The target, the glycine cleavage system H protein from Actinomycetota, posed a problem of mixed chemistry. Its site placed greasy and aromatic side chains beside charged ones, spread over strands, loops and helices. A binder had to cover the nonpolar surface without stranding the polar groups next to it.

Target sequence: MTTPLELGGYEIRLDRRYHPDTHLWVQEVGDGRVRVGFDALTADTYGALAQLVMSPAGSAVGRGDEFGSLEAAKFVGPLTAPVSGVIAAVNAEVLADPETVLRDPYGHGWLAEFTVADGVGDLLEGEAAREWFADEVAAYRDKGLVAE

Starting minibinder, 71 residues: SNEEAEFMLKRMLPLEGLYEKFSEEQKEKIERFGEEINREARRVYRESLGVSSEERKRRVREAVERKIAEQ

The structures and binding effects described here came from computational prediction, and none was measured. In the starting model, binder helix 1 lay against the target's F75, Y140 and L145, helix 3 crossed the target's V76 to P78, and helix 4 reached the target's E66.

## Candidate 1: M8L, R46K, L49W, S53P

Carrying M8L, R46K, L49W and S53P, the predicted complex appeared more stable than the starting design. In a binder loop, L49 had only grazed the target's S69, whereas the broad ring of W49 covered Q51, V53, S69, L70 and E71. K46 preserved the salt bridge to the target's E71, L8 added contact with its L145, and P53 rested on its E66 without serine's hydrogen bond. Binder E4 lost its salt bridge to the target's K74.

Tryptophan was a plausible contributor, although the swaps were not separated. All four entered the running best.

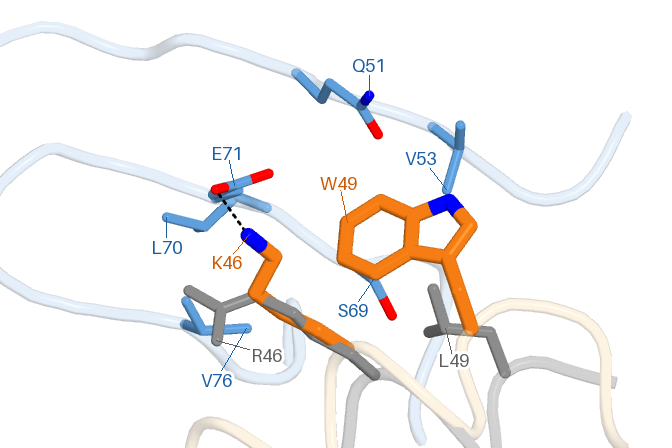
L49W and R46K beside target Q51, V53, S69, L70, E71 and V76, with old side chains gray, new ones orange and target residues blue. These views use one predicted model apiece and draw its polar contacts as dashes; the description keeps to bonds found in a majority of the models.

## Candidate 2: E16M

The predicted effect of E16M on binding was favorable. This helix 1 glutamate had made no lasting contact, while methionine lay against the target's P78. A flexible, nonpolar chain probably suited the proline ring better than a carboxylate did. Nearby, binder M12 gained contact with the target's F75 as L8 lost it, and L15 formed a backbone hydrogen bond to the target's T80. M16 was kept.

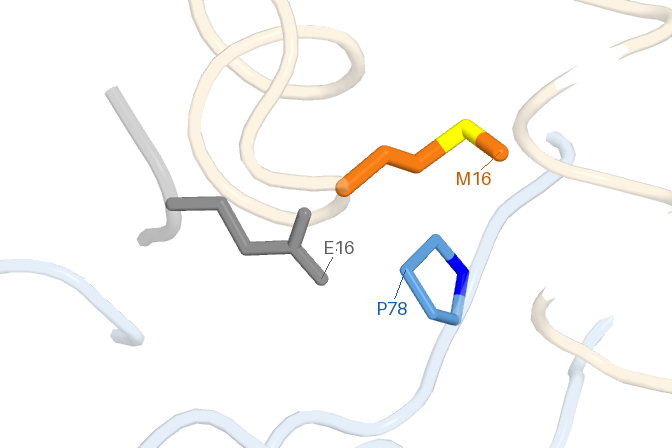
E16M beside target P78, with the old binder laid onto the new pose.

## Candidate 3: R11M, L15Q, K46R, W49L

R11M, L15Q, K46R and W49L were together predicted to be strongly affinity-reducing. Binder R11 had hydrogen-bonded to the target's Y46, Y140 and T22 backbone; methionine offered only packing, against T45, Y46 and F75. L49 gave up the whole patch that tryptophan had covered. Q15 gained a hydrogen bond to the target's Y46 and R46 still paired with its E71, but these evidently did not compensate. The running best stood.

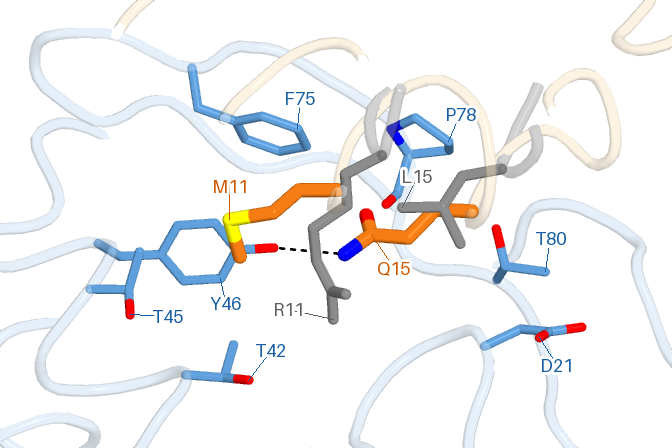
R11M and L15Q near target T45, Y46, F75, P78 and T80.

## Candidate 4: R42F

The modelled binding outlook for R42F was likely neutral. In helix 3, arginine had leaned on the target's V76, and phenylalanine reached both V76 and F75. An aromatic ring was a reasonable match for those side chains, yet the added contact brought no clear gain, and the swap was set aside.

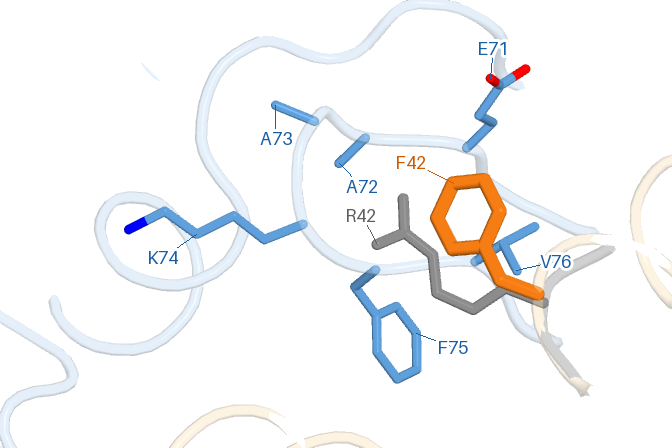
R42F beside target F75 and V76.

## Candidate 5: F7H, R11I, Y45F, R56I

With F7H, R11I, Y45F and R56I, the binder's predicted hold loosened sharply, and no reliable pose emerged. Only the old contacts could guide interpretation. Binder F7 had packed on the target's Y140, K143 and L145, and histidine was more polar. The other swaps removed the hydrogen-bonding groups of R11, the Y45 hydroxyl near the target's S69 and G77, and the charge pairing R56 with the target's E66. None was kept.

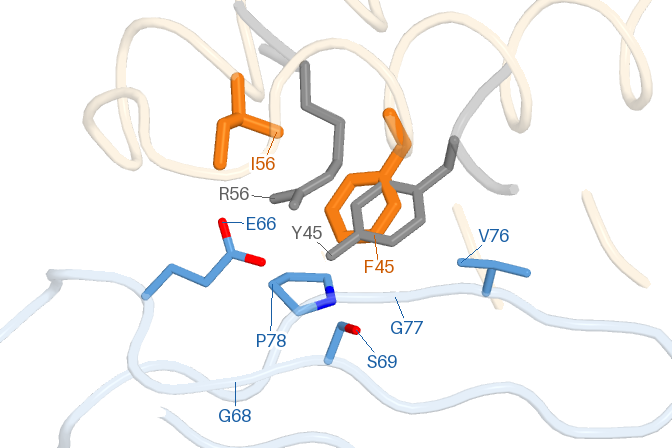
Y45F and R56I near target E66, S69, V76, G77 and P78.

## Candidate 6: R11Q, R42F

Carrying R11Q and R42F, the modelled complex appeared far less stable than the running best. F42 again touched the target's F75 and V76. Q11 retained a hydrogen bond to the target's Y140 but lost arginine's contacts with T22, H23, Y46 and F75. Because R42F alone had been neutral in this same design, the shorter, uncharged glutamine was the likely cause. Both swaps were dropped.

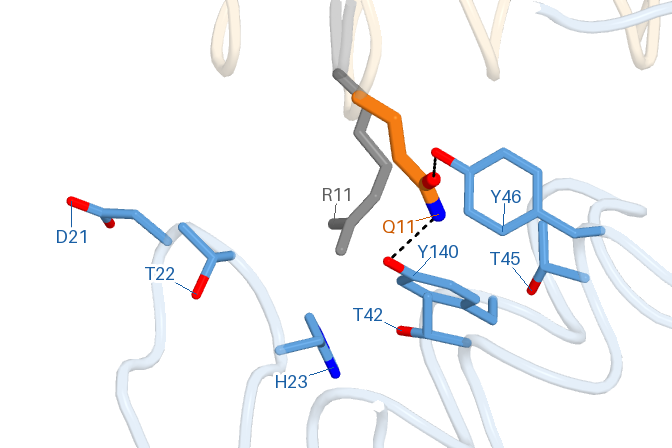
R11Q near target T22, H23, Y46 and Y140.

## Candidate 7: E4R, F7L, L8V, M12D

The computed effect of E4R, F7L, L8V and M12D on binding was severely detrimental, leaving the binder's placement uncertain. These helix 1 positions had covered the target's K74, F75, Y140, K143 and L145. Smaller side chains at 7 and 8 probably left gaps, aspartate brought charge toward the target's F75, and arginine may have been repelled by its lysines. The running best was retained.

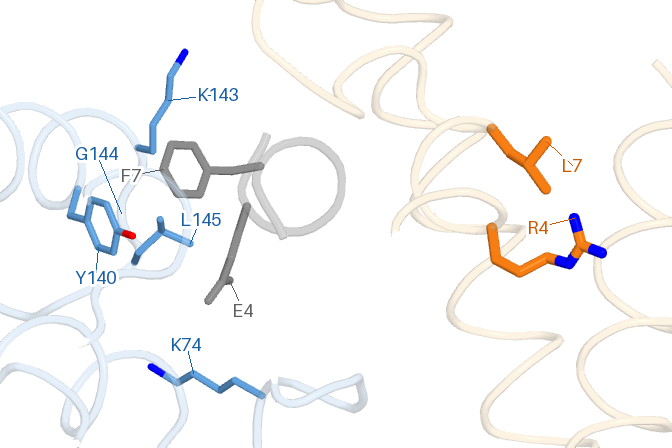
E4R and F7L near target K74, Y140, K143 and L145, with the variant laid onto the earlier pose.

## Candidate 8: L8M, R11K

The prediction marked L8M with R11K as affinity-enhancing. Binder M8 traded leucine's contact with the target's L145 for T45 and F75, while staying on K74. K11 packed on the target's Y46 and F75 without any of arginine's hydrogen bonds.

Those bonds were therefore dispensable here. Since lysine was accepted where methionine and glutamine had appeared in weaker designs, a long, positively charged chain may have been what mattered. Both swaps were carried forward, with the credit unresolved.

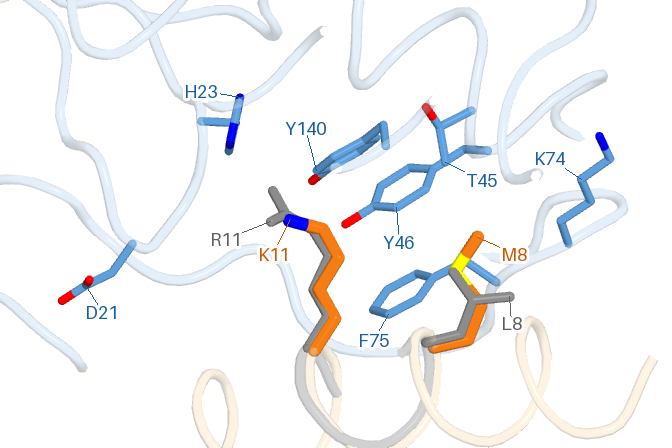
R11K and L8M near target T45, Y46, K74, F75 and Y140.

## Candidate 9: M8Q, M12Y, Y45Q

For M8Q, M12Y and Y45Q, the predicted binding outlook was strongly negative, with no trustworthy pose. Both binder methionines had touched the target's F75, and their replacements were more polar or bulkier. Glutamine at 45 could still offer hydrogen bonds, but lacked the ring that had spanned the target's S69, V76, G77 and P78. The candidate was discarded.

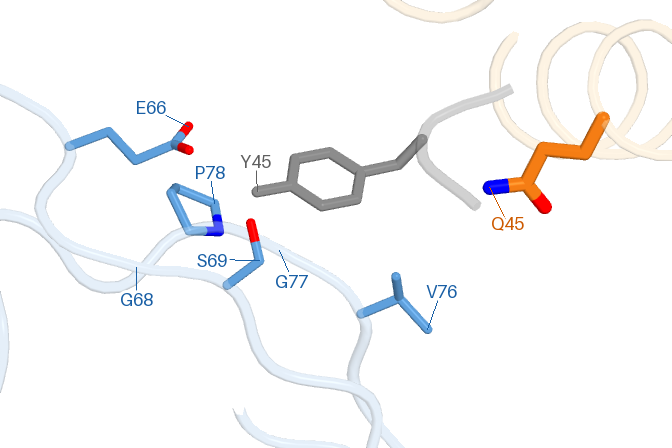
Y45Q near target S69, V76, G77 and P78, with the variant laid onto the earlier pose.

## Candidate 10: R42F

With R42F, now in the design carrying M8 and K11, the predicted hold loosened. Phenylalanine extended arginine's contact with the target's V76 to E71 and F75. Binder M12 gained contact with V76 while K46 lost it. These shifts did not clearly explain the decline, but the different outcome from candidate 4 suggested a dependence on neighboring residues. R42 stayed.

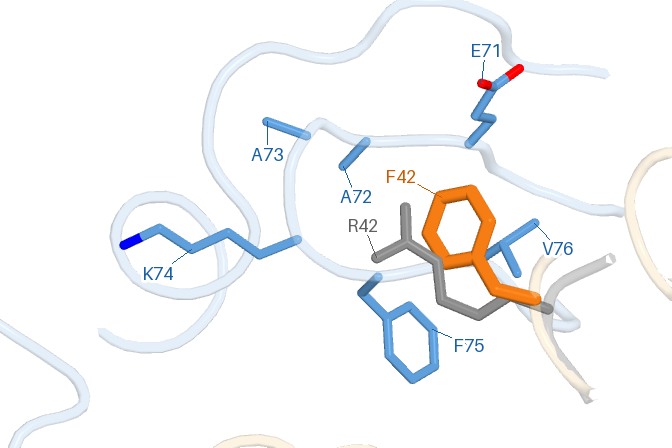
R42F beside target E71, F75 and V76.

## Candidate 11: R42K, Y45F

Carrying R42K and Y45F, the computed complex appeared much less stable than the running best and had no well-defined arrangement. Lysine preserved the charge at 42, beside the target's V76. Phenylalanine preserved the ring at 45 but removed the hydroxyl, where tyrosine had hydrogen-bonded to the target's S69 and G77 backbone. That loss was the more obvious suspect, though it was not isolated. Neither swap was adopted.

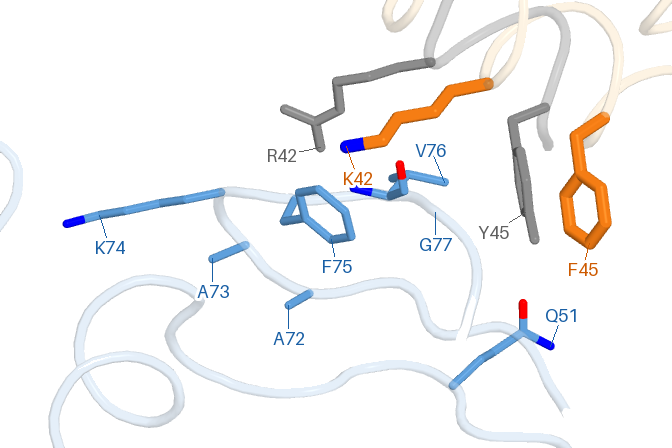
Y45F and R42K near target F75, V76 and G77, with the variant laid onto the earlier pose.

## Candidate 12: K10T, K11P, M16Y, W49L

The predicted effect of K10T, K11P, M16Y and W49L on binding was heavily detrimental, and the pose was unresolved. Binder K10 had made no steady contact. Proline at 11, however, removed the chain lying on the target's Y46 and F75 and probably distorted helix 1. The other swaps altered the partner of the target's P78 and shrank the cover over its V53 to E71 patch. Nothing was kept.

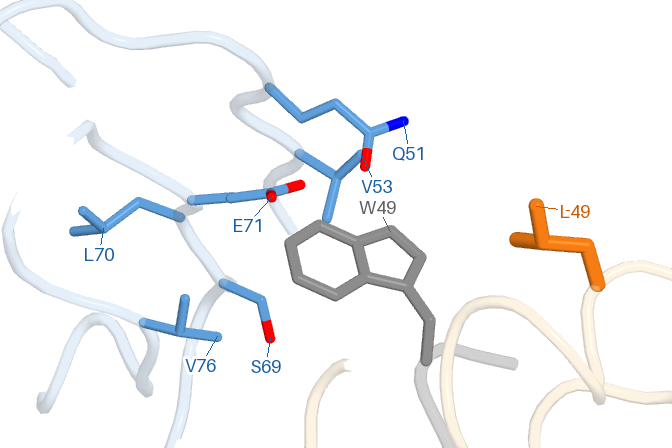
W49L near target Q51, V53, S69, L70 and E71, with the variant laid onto the earlier pose.

## Candidate 13: E3I, E4R, K46G, R56K

E3I, E4R, K46G and R56K were jointly predicted to be sharply affinity-reducing, without a dependable pose. Two salt bridges became impossible: binder E3 with target K143, and binder K46 with target E71. Glycine may also have weakened helix 3. R4 reversed a charge beside the target's L145, while K56 kept the charge suited to its E66. The running best remained.

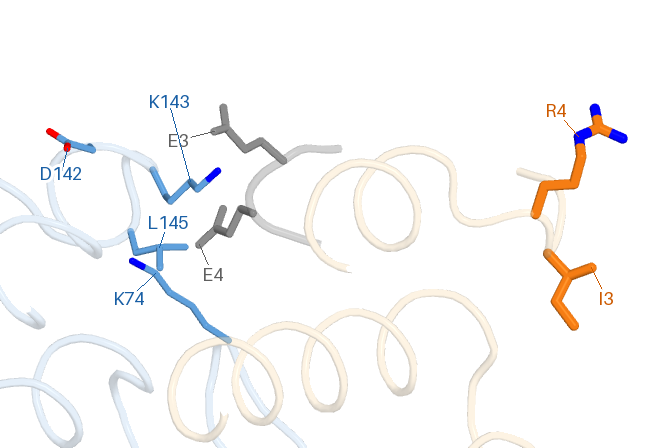
E4R and E3I near target K74, K143 and L145, with the variant laid onto the earlier pose.

## Candidate 14: F7D, M12V, R42W, P53K

The computed binding outlook for F7D, M12V, R42W and P53K was very poor, and the binder could not be placed with confidence. Aspartate replaced a ring that had packed on the target's Y140 and L145, a likely mismatch. Valine shortened the reach toward the target's F75, and tryptophan may have crowded its V76. Any attraction between K53 and the target's E66 was insufficient, and all four were rejected.

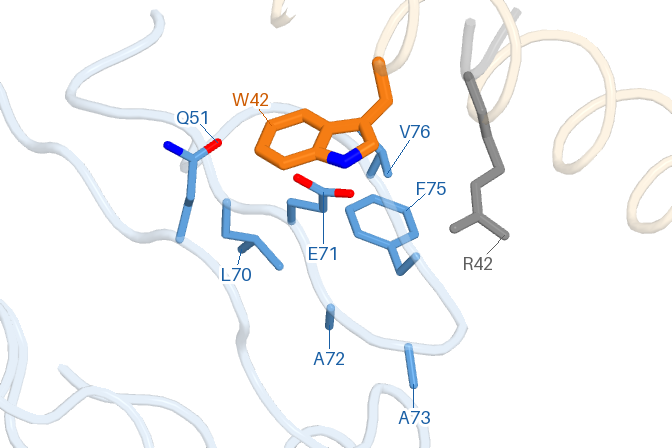
R42W near target E71, F75 and V76, with the variant laid onto the earlier pose.

## Candidate 15: M8L, P14N, R42F

With M8L, P14N and R42F, the binder's predicted hold tightened. L8 exchanged the target's T45 for L145 while keeping K74 and F75, and F42 added F75 to arginine's contact with V76. Binder F7 regained the target's K143, although Y45 lost its hydrogen bond to the G77 backbone.

Neither proline nor asparagine at 14 made steady contact, so any benefit there was presumably indirect, perhaps through relaxing helix 1. Since R42F alone had been detrimental in this design, its companions evidently mattered. The trio joined the running best.

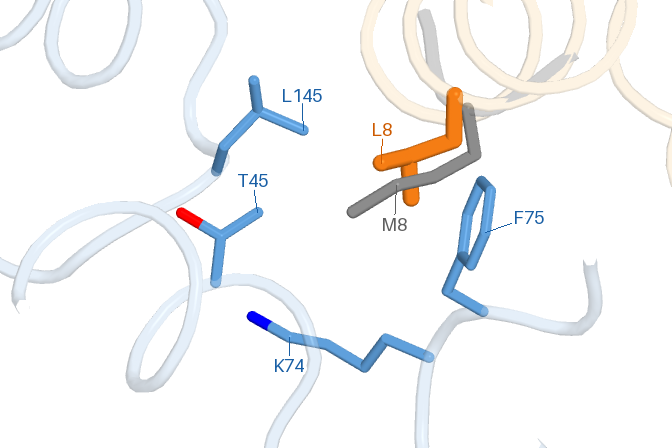
M8L near target T45, K74, F75 and L145.

## Candidate 16: E3R

Carrying E3R, the modelled complex appeared about as stable as the running best. Near the binder's N-terminus, a salt bridge to the target's K143 gave way to a hydrogen bond with its D142 backbone. One polar contact seemingly substituted for another at this edge of the interface. E3 was retained.

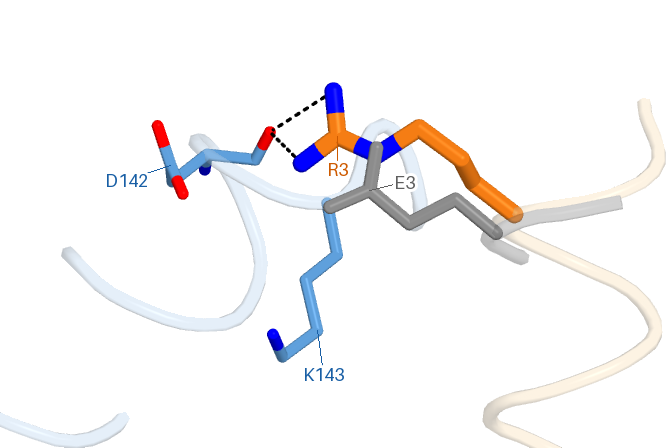
E3R beside target D142 and K143.

## Candidate 17: L8D, K11N, L15I, K46Y

The expected effect of L8D, K11N, L15I and K46Y on binding was strongly detrimental, and no credible pose was found. Binder residues 8, 11 and 15 had all touched the target's F75. Short polar chains at the first two probably covered that ring poorly, and isoleucine changed the shape of the third. Tyrosine also removed the charge facing the target's E71. The swaps went no further.

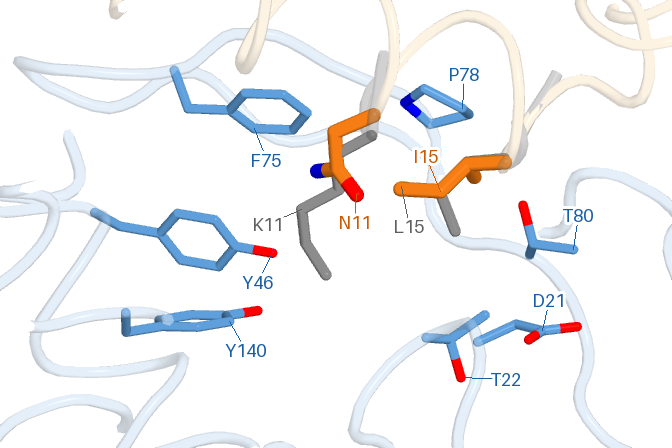
L15I and K11N near target T22, Y46, F75, P78 and T80.

## Candidate 18: W49L

On its own, W49L was predicted to be affinity-reducing. Tryptophan had rested on the target's V53, S69, L70 and E71, whereas leucine merely brushed Q51 and S69. Binder Y45 recovered its hydrogen bond to the target's G77 without making up the difference. This single swap suggested that the patch needed a broad side chain, beyond simple greasiness. W49 stayed.

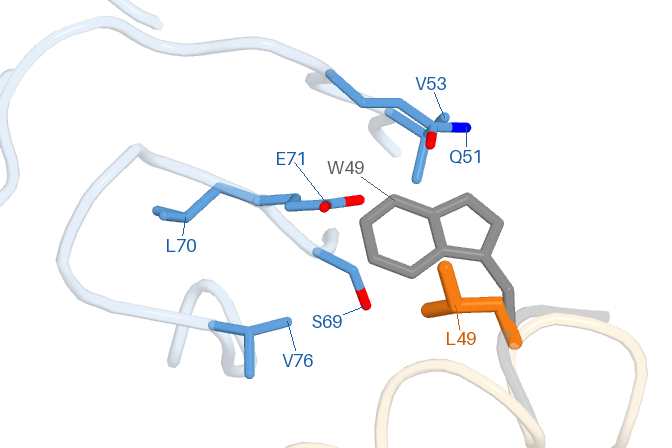
W49L near target Q51, V53, S69, L70 and E71.

## Candidate 19: L8M, L15I, Y45R, R56L

For L8M, L15I, Y45R and R56L, the predicted binding outlook was markedly negative, with the pose left in doubt. Methionine at 8 had been accepted before. Likelier liabilities were losing the binder's tyrosine over the target's V76 to P78, losing the salt bridge to its E66, and adding a branch near the backbone at 15. The running best was unchanged.

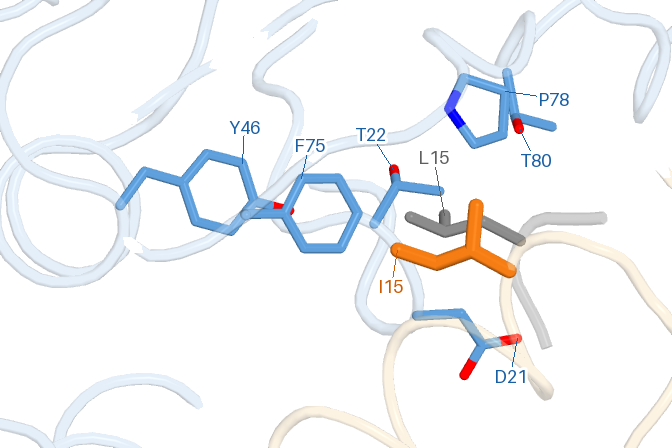
L15I near target T22, F75, P78 and T80, with the variant's surroundings including D21 and Y46.

## What the predictions favored

Candidate 15 was the best design overall, with a confidently modelled interface and predicted binding far better than the start. It carried M8L, R11K, P14N, E16M, R42F, R46K, L49W and S53P.

Final sequence: SNEEAEFLLKKMLNLMGLYEKFSEEQKEKIERFGEEINREAFRVYKESWGVSPEERKRRVREAVERKIAEQ

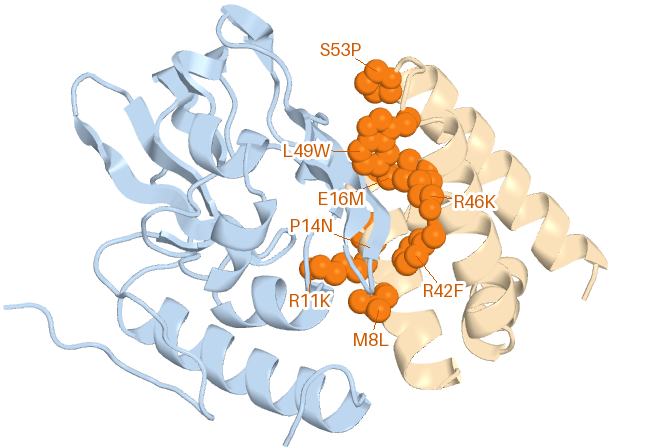
The final complex, with the target pale blue, the binder pale orange and side chains differing from the start as orange spheres.

The predictions favored nonpolar cover from binder helix 1: phenylalanine at 7 against the target's Y140 and L145, leucine or methionine at 8, and M12 and L15 around the target's F75. Binder position 11, beside the target's Y46, did best with lysine or arginine. Single swaps gave the clearest support to methionine at 16, on the target's P78, and tryptophan at 49, across its V53 and S69 to E71.

Binder Y45 supplied both a ring and a hydroxyl to the target's strands, while positive residues at 46 and 56 met its E71 and E66. Their importance was inferred only from combined swaps. Binder position 3 tolerated either charge, and phenylalanine at 42 depended on its context.

The predictions argued against a small side chain at 49 and, less directly, against short polar residues facing the target's F75 or Y140, an uncharged residue at 11, and any replacement of Y45 that sacrificed its ring or hydroxyl.